# Antibody variants against a PadR family regulator

The target is a PadR family transcriptional regulator from the Terrabacteria group.

Target sequence: MIDDQLKKGSTHTLILAVLETAPLHGYAIAREIESRSKDALKMNEGSLYPALRSLEREGFIVGTWETQESGPARRVYTLTESGHGELAEKRARWQSFSEAVNGVLGDPFPGGRNNVPQPA

Starting antibody Fv, with each chain numbered sequentially: VH: EVQLVESGGGLVQPGGSLRLSCAASGFTFEYATMNWVRQAPGKGLEWVGEIEMKLLGYTTHYAESVKGRFTISRDDSKNSLYLQMNSLKTEDTAVYYCAHLIKWPPRRSGGENNKDPWGQGTTVTVSS VL: DIVMTQTPLSLSVTPGQPASISCKSSQSLLRENGYTALNWVLQKPGQSPQRLIYEVSNRDSGVPDRFSGSGSGTDFTLKISRVEAEDVGVYYCMQNLELATFGQGTKLEIK

Backbone model:
Amino acid sequence: MIDDQLKKGSTHTLILAVLETAPLHGYAIAREIESRSKDALKMNEGSLYPALRSLEREGFIVGTWETQESGPARRVYTLTESGHGELAEKRARWQSFSEAVNGVLGDPFPGGRNNVPQPA
Amino acid sequence: EVQLVESGGGLVQPGGSLRLSCAASGFTFEYATMNWVRQAPGKGLEWVGEIEMKLLGYTTHYAESVKGRFTISRDDSKNSLYLQMNSLKTEDTAVYYCAHLIKWPPRRSGGENNKDPWGQGTTVTVSS
Amino acid sequence: DIVMTQTPLSLSVTPGQPASISCKSSQSLLRENGYTALNWVLQKPGQSPQRLIYEVSNRDSGVPDRFSGSGSGTDFTLKISRVEAEDVGVYYCMQNLELATFGQGTKLEIK
């Protein structure tokens, strides 16, 4: 069960992560987050677009207008050089935090099989 | 440490061709828009052209003075930038620098990825 | 193309005195995200160019605080509050809003 407060704290990181390999417009960013999280994380307009604006103001993403065959142009977001650096930093922080938490949660039964070398 | 090292300069006759290389290290090359900038003897800096990162389709742009004669390319697997110069003119005589000219620096102070590296330059002399 | 015009093109300054270099662009350098795409580059004698100031007023690491940049829109200024001997070289303003262009350069000499 994913707490809404945990999701809010991750919004910038999630956006940066899905932009790592391809430029995407806002709706596609939301869909990619949902797809990669197997629908555990739903992005709404009220949190997504303020986060995109914040990331753009900080220089971590850049938006460009892409014309379409019909309909209005779409704003396509690309991760900048500094955005790649910020994502790497956020990943490292998450990994350290996750390892620390897993260390505490790890083996509630000392002398058990977890966290020991496996016999051949 | 970030480094850019140019090579391939030399003496060439008008109408000839030359290919410059730039080896990059110490940063994530594939996420950088790369530039060539030149400086004729006793003159100022002149932007030659750029090639955008893979995410932006490797799009190239050139100064009008070199358009149609120069081609910029890159090989991200080798962290290398190239400048193919054809139909060289005496006006192309210059020191050629490769550079990563950051367009989108971070707003946070103390960012480690906020440098505009330049190489040491390689000299091209176009003379009969 | 965005034309960058520097004045003066040459400065001769007594050590300890201030210096000021003006740069004017042919169009606004303001980006949609609020950044202004104006940098200052120094080329010391016999060296490669190096960025000194980015985004109008931010000093790069290792740049002394006697250097300051200011301006907005199309008008920009680099100031050196007290010129020192190691400040000699050619100063360029550079814009990279879309495609990079440089000013003509301002040669700073010690008198």
């Amino acid at each position: 069960m994913i707490d809404d407060q945990l999701k809010k704290g991750s919004t910038h990181t999630l956006i940066l992560a899905v932009l790592e390999t391809a430029p995407l417009h806002g709706y596609a960013i939301a869909r990619e987050i949902e797809s990669r999280s197997k629908d555990a994380l739903k992005m709404n307009e009220g949190s997504l677009y303020p986060a995109l604006r914040s990331l753009e103001r900080e220089g971590f993403i850049v938006g460009t207008w892409e014309t379409q065959e019909s309909g209005p142009a779409r704003r396509v977001y690309t991760l900048t050089e500094s955005g790649h650096g910020e994502l790497a930093e956020k990943r490292a922080r998450w990994q350290s935090f996750s390892e620390a938490v897993n260390g505490v949660l790890g083996d509630p039964f000392p002398g058990g099989r977890n966290n020991v070398p496996q016999p051949a | 440490e970030v480094q850019l090292v140019e090579s391939g300069g030399g003496l060439v006759q008008p109408g000839g061709s030359l290919r410059l290389s730039c080896a990059a290290s110490g940063f994530t090359f594939e996420y950088a828009t790369m530039n060539w900038v030149r400086q004729a003897p006793g003159k100022g800096l002149e932007w030659v052209g750029e090639i955008e990162m893979k995410l932006l389709g490797y799009t190239t742009h050139y100064a009008e003075s070199v358009k149609g004669r120069f081609t910029i390319s890159r090989d991200d697997s080798k962290n290398s930038l190239y400048l193919q110069m054809n139909s060289l003119k005496t006006e192309d005589t210059a020191v050629y620098y490769c550079a990563h000219l950051i367009k989108w620096p971070p707003r946070r102070s103390g960012g480690e990825n906020n440098k505009d590296p330049w190489g040491q330059g390689t000299t091209v002399t176009v003379s009969s | 193309d965005i034309v960058m015009t520097q004045t003066p093109l040459s400065l001769s300054v007594t050590p300890g005195q201030p210096a000021s270099i003006s740069c004017k662009s042919s169009q606004s350098l303001l980006r949609e995200n609020g950044y202004t795409a104006l940098n200052w580059v120094l080329q010391k004698p016999g060296q490669s160019p190096q960025r000194l100031i980015y985004e109008v007023s931010n000093r790069d690491s290792g740049v002394p605080d006697r250097f300051s940049g200011s301006g907005s829109g199309t008008d920009f200024t680099l100031k050196i509050s007290r010129v020192e001997a190691e400040d000699v070289g050619v100063y360029y303003c550079m814009q990279n809003l879309e495609l990079a262009t440089f000013g003509q350069g301002t040669k700073l000499e010690i008198k």

All structures and binding effects here are computed rather than measured.

1. Does VH W104M tend to improve or spoil binding relative to the starting design, the initial reference? Prediction: It tends to spoil it. VH Trp104, in CDR-H3, rests against target Val62 and Thr80, while its backbone hydrogen-bonds to target Ser82. The methionine design cannot be placed reliably on the target, but a flexible chain may cover this patch less well than a flat ring.

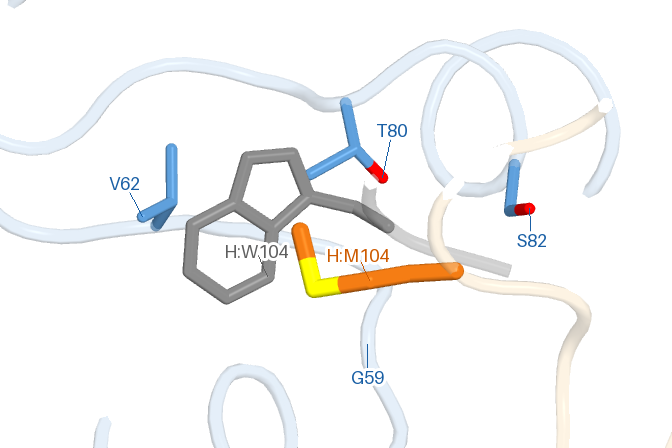
VH W104M beside target Val62, Thr80 and Ser82, with the old side chain gray, the new one orange and target residues blue. The close-ups each come from a single predicted structure, whose polar contacts are dashed; the discussion ignores those that don't recur across predictions.

2. Is binding impaired by VL E32S? Prediction: Yes, severely. VL Glu32, in CDR-L1, forms a salt bridge with target Arg75 but lies near the like-charged target Glu56. Serine's contacts are uncertain. It removes both attraction and repulsion, so the result suggests that the salt bridge matters more.

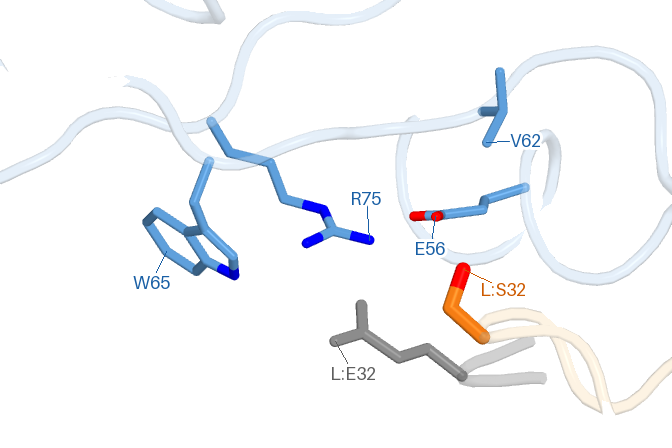
VL E32S with target Glu56, Trp65 and Arg75.

3. What happens to binding when the antibody carries VH R108N? Prediction: It deteriorates sharply. VH Arg108, in CDR-H3, forms salt bridges with Glu86 and Glu89 on a target helix. No dependable pose emerges, but asparagine, short and neutral, is unlikely to replace either link.

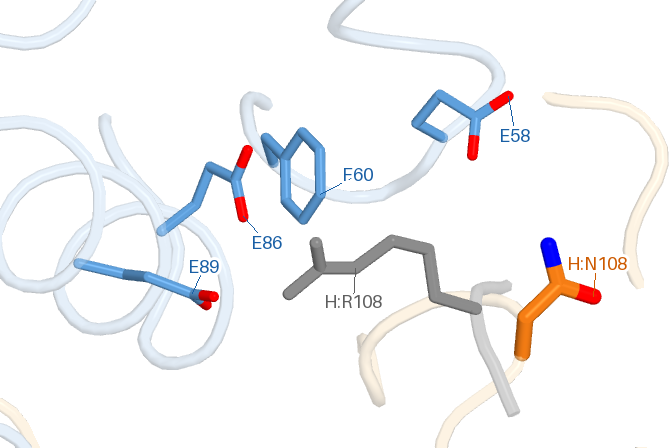
VH R108N with target Phe60, Glu86 and Glu89.

4. Does VH R108G together with VL E32D help, hurt or make no difference? Prediction: It hurts badly. Glycine removes the side chain that pairs with target Glu86 and Glu89, while aspartate keeps its charge but has less reach toward target Arg75. The modelled complex is uncertain, and the two effects cannot be separated.

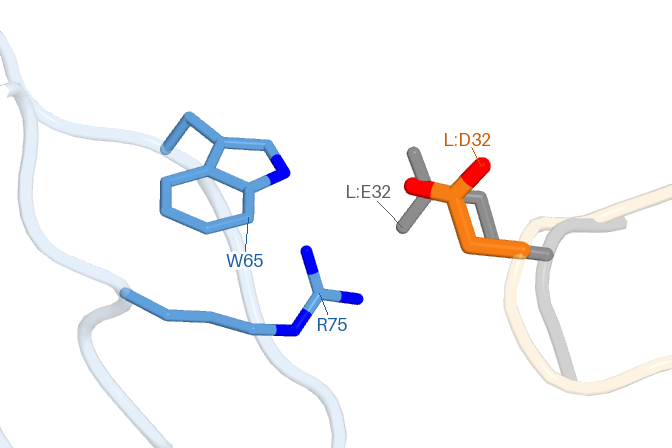
VL E32D with target Trp65 and Arg75.

5. How is binding affected by VH W104Y plus VH P105A? Prediction: Negatively. Tyrosine offers a smaller ring where tryptophan meets target Val62 and Thr80. VH Pro105 only grazes target Glu58, Gly59 and Ser82, though it may stiffen CDR-H3. The new contacts are unresolved, and neither mutation can be blamed alone.

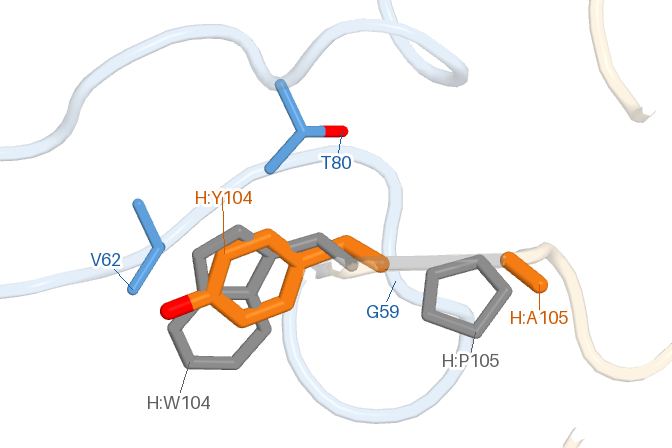
VH W104Y and P105A with target Gly59, Val62 and Thr80.

6. Is it true that the VL N33V design binds more poorly than the reference? Prediction: Yes, far more poorly. VL Asn33, in CDR-L1, lies against target Glu56 and hydrogen-bonds to its backbone. Valine's placement is unclear, but its side chain cannot make that bond, which may explain the loss.

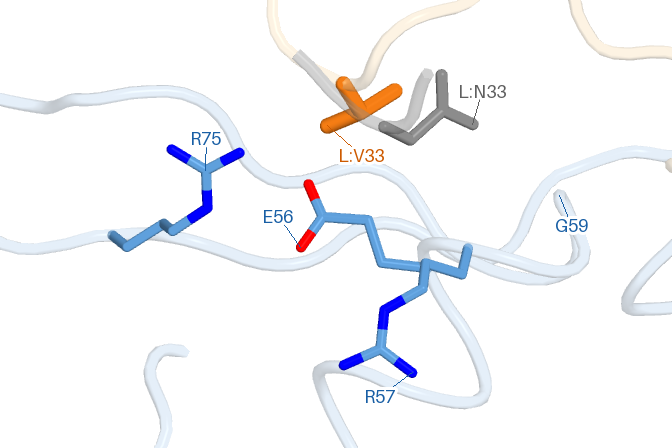
VL N33V with target Glu56, Arg57 and Gly59.

7. Does VH T33K tend to improve or spoil binding? Prediction: It spoils it markedly. VH Thr33, in CDR-H1, only brushes target Glu81, and the lysine design has no trustworthy pose. The contacts do not explain so large an effect.

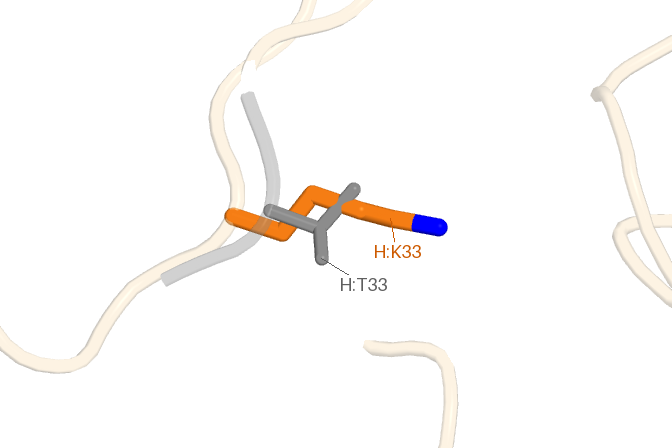
VH T33K, with no target residue close enough to be drawn.

8. Is binding impaired by VH R108K? Prediction: Yes, greatly. Lysine retains the positive charge that pairs with target Glu86 and Glu89, yet its contacts cannot be established. Charge alone appears insufficient: arginine's longer reach and forked guanidinium group may be needed to engage both glutamates.

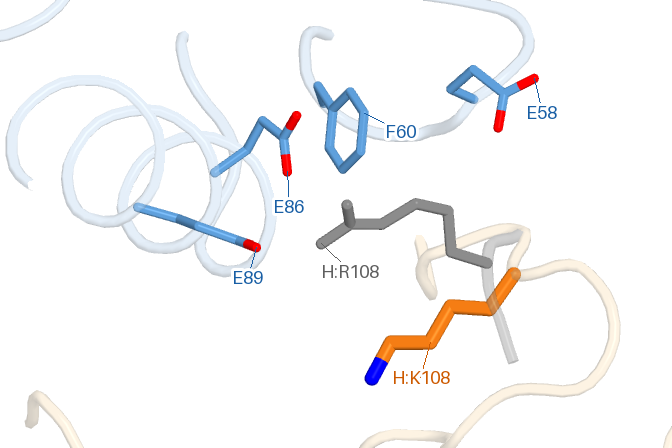
VH R108K with target Phe60, Glu86 and Glu89.

9. What happens to binding with VL Y35R? Prediction: It improves, and this design becomes the reference. VL Tyr35, in CDR-L1, sits against target Gly59 and hydrogen-bonds to the backbone of target Glu58. Arginine bonds to the target backbone at both Arg57 and Glu58. These residues end a helix, where exposed carbonyl oxygens plausibly welcome a positive side chain with several hydrogen-bond donors.

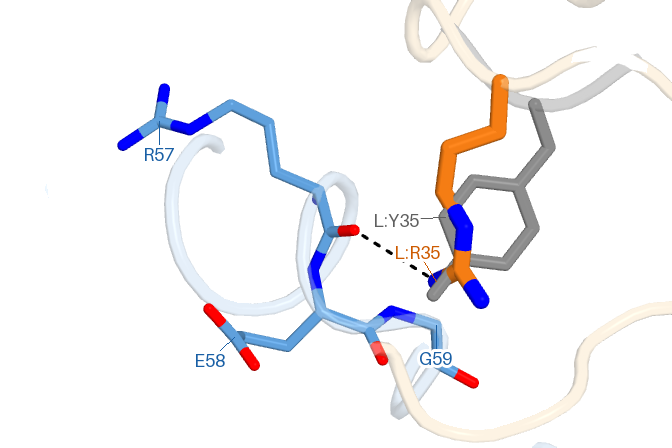
VL Y35R with target Arg57, Glu58 and Gly59.

10. Is VH Y31N combined with VL R35P helpful, harmful or neutral? Prediction: Very harmful, so VL Arg35 stays. VH Tyr31, in CDR-H1, leans on target Glu81 and His84, and asparagine offers less surface. Proline cannot donate arginine's hydrogen bonds to target Arg57 and Glu58. Either change could contribute, and the new arrangement is uncertain.

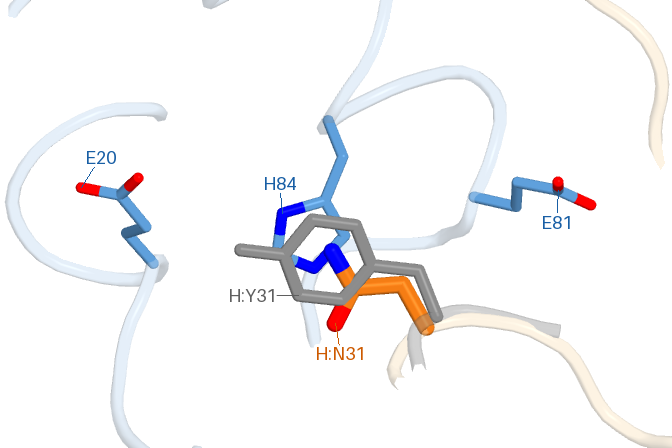
VH Y31N, laid onto the earlier design's pose, with target Glu20, Glu81 and His84.

11. How is binding affected by VH G111R? Prediction: Positively, and the mutation joins VL Y35R in the reference. VH Gly111, in CDR-H3, has no persistent target contact, whereas arginine forms salt bridges with target Glu86 and Glu89. The gain probably comes from matching this acidic patch with a long, positive side chain.

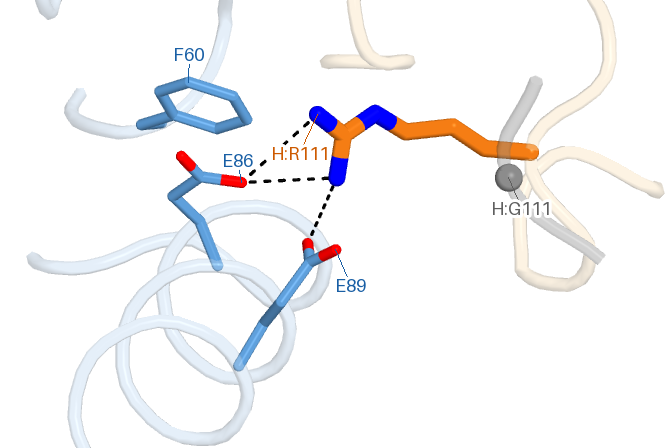
VH G111R with target Phe60, Glu86 and Glu89.

12. Is it true that VH T28E with VL E32S weakens binding relative to the reference? Prediction: Yes, considerably. VH Thr28, in CDR-H1, makes only glancing contact with target Glu81, which might repel an added glutamate. Serine again removes the charge that pairs with target Arg75. No reliable pose is available, but design 2 suggests that VL E32S alone could account for the drop.

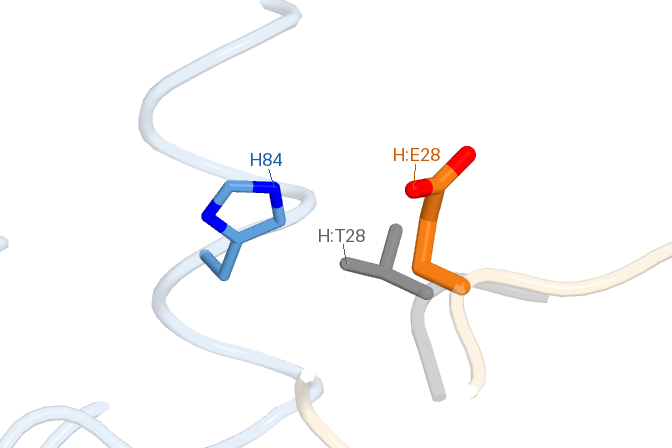
VH T28E, laid onto the earlier design's pose, with target His84.

13. Do VH L55S and VH P106L together tend to improve or spoil binding? Prediction: They tend to spoil it. VH Leu55, in CDR-H2, nestles against target Thr21, Ala22, Thr78 and Leu79, a region that serine only skims. Leucine at VH 106 keeps proline's contact with target Ser82 and adds target Phe60, but neighbouring VH Arg107 loses its backbone-to-backbone hydrogen bond with target Glu58. Lost packing, a shifted CDR-H3 or both may outweigh the new contact.

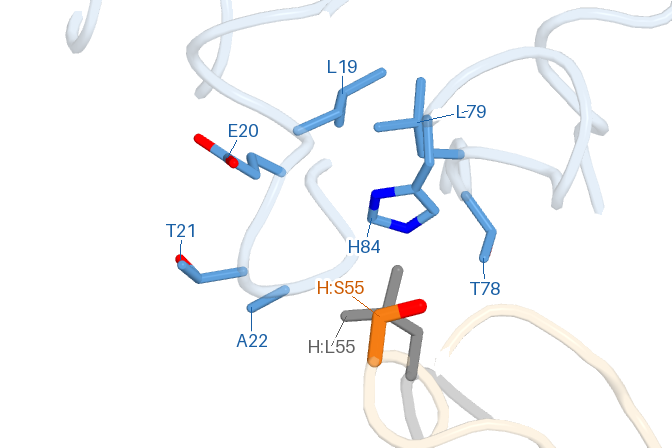
VH L55S with target Thr21, Ala22, Thr78 and Leu79.

14. Is binding impaired by VH Y31T plus VL N33Y? Prediction: Yes, heavily. Threonine at VH 31 retains the contact with target His84 but gives up target Glu81. Tyrosine at VL 33 spreads over target Arg53, Glu56 and Arg57, and hydrogen-bonds to Glu56, though no longer to its backbone. Elsewhere, VL Glu32 comes near the like charge of target Glu56, and VH Leu55 leaves target Thr78. The pair may shift the overall fit, with neither mutation isolated as the cause.

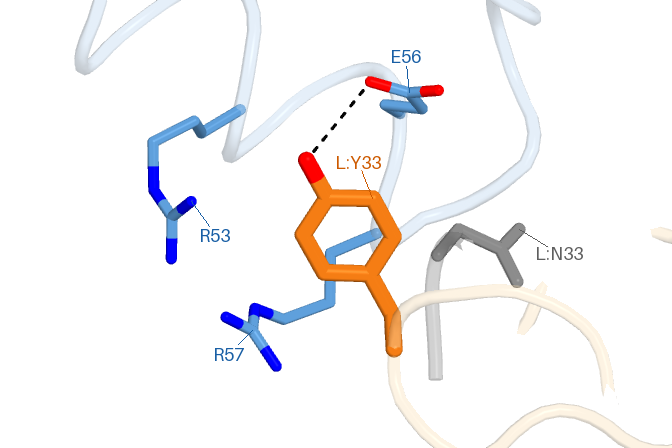
VL N33Y with target Arg53, Glu56 and Arg57.

15. What happens to binding when the antibody carries VH M53Y and VH W104Y? Prediction: It improves, and both mutations are kept. VH Met53, in CDR-H2, hardly reaches target Thr78, Leu79 and Thr80, whereas tyrosine hydrogen-bonds to the Leu79 backbone. VH Tyr104 preserves tryptophan's contacts and adds target Gly59, while VH Tyr31 gains contact with target Leu79. VH W104Y also appears in the unfavorable design 5, in a different background, so neither mutation earns the credit alone.

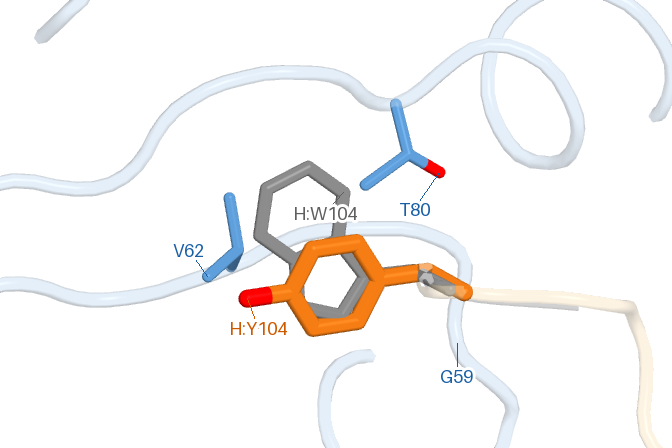
VH W104Y with target Gly59, Val62 and Thr80.

Design 15 is the best overall, carrying VL Y35R with VH M53Y, W104Y and G111R. It is predicted to bind far better than the starting design, with moderate confidence in the modelled interface.

Final sequence: VH: EVQLVESGGGLVQPGGSLRLSCAASGFTFEYATMNWVRQAPGKGLEWVGEIEYKLLGYTTHYAESVKGRFTISRDDSKNSLYLQMNSLKTEDTAVYYCAHLIKYPPRRSGRENNKDPWGQGTTVTVSS VL: DIVMTQTPLSLSVTPGQPASISCKSSQSLLRENGRTALNWVLQKPGQSPQRLIYEVSNRDSGVPDRFSGSGSGTDFTLKISRVEAEDVGVYYCMQNLELATFGQGTKLEIK

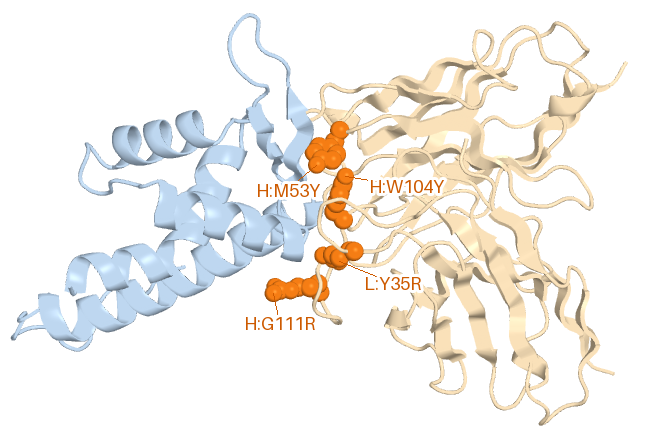
The whole final complex, with the target pale blue, the antibody pale orange and side chains that differ from the start as orange spheres.

The predictions favor arginine opposite target Glu86 and Glu89. VH Arg111 supplies these salt bridges in the final model. VH Arg108 supplies them initially, and every design replacing it fares much worse, although none of those contains VH Arg111. In CDR-L1, the preferred side chains are glutamate at VL 32 for target Arg75, and the hydrogen-bond donors VL Asn33 and Arg35 for the target backbone from Glu56 to Glu58.

For packing, the predictions favor an aromatic ring at VH 104 over target Val62 and Thr80. Paired mutations give less direct support to VH Tyr31 against target Glu81 and His84, VH Tyr53 bonded to the target Leu79 backbone, and hydrophobic VH Leu55 against target Thr21 and Thr78. The predictions argue against shortening or neutralizing the salt-bridging side chains, placing lysine at VH 33 or 108 and, more tentatively, replacing the CDR-H3 prolines.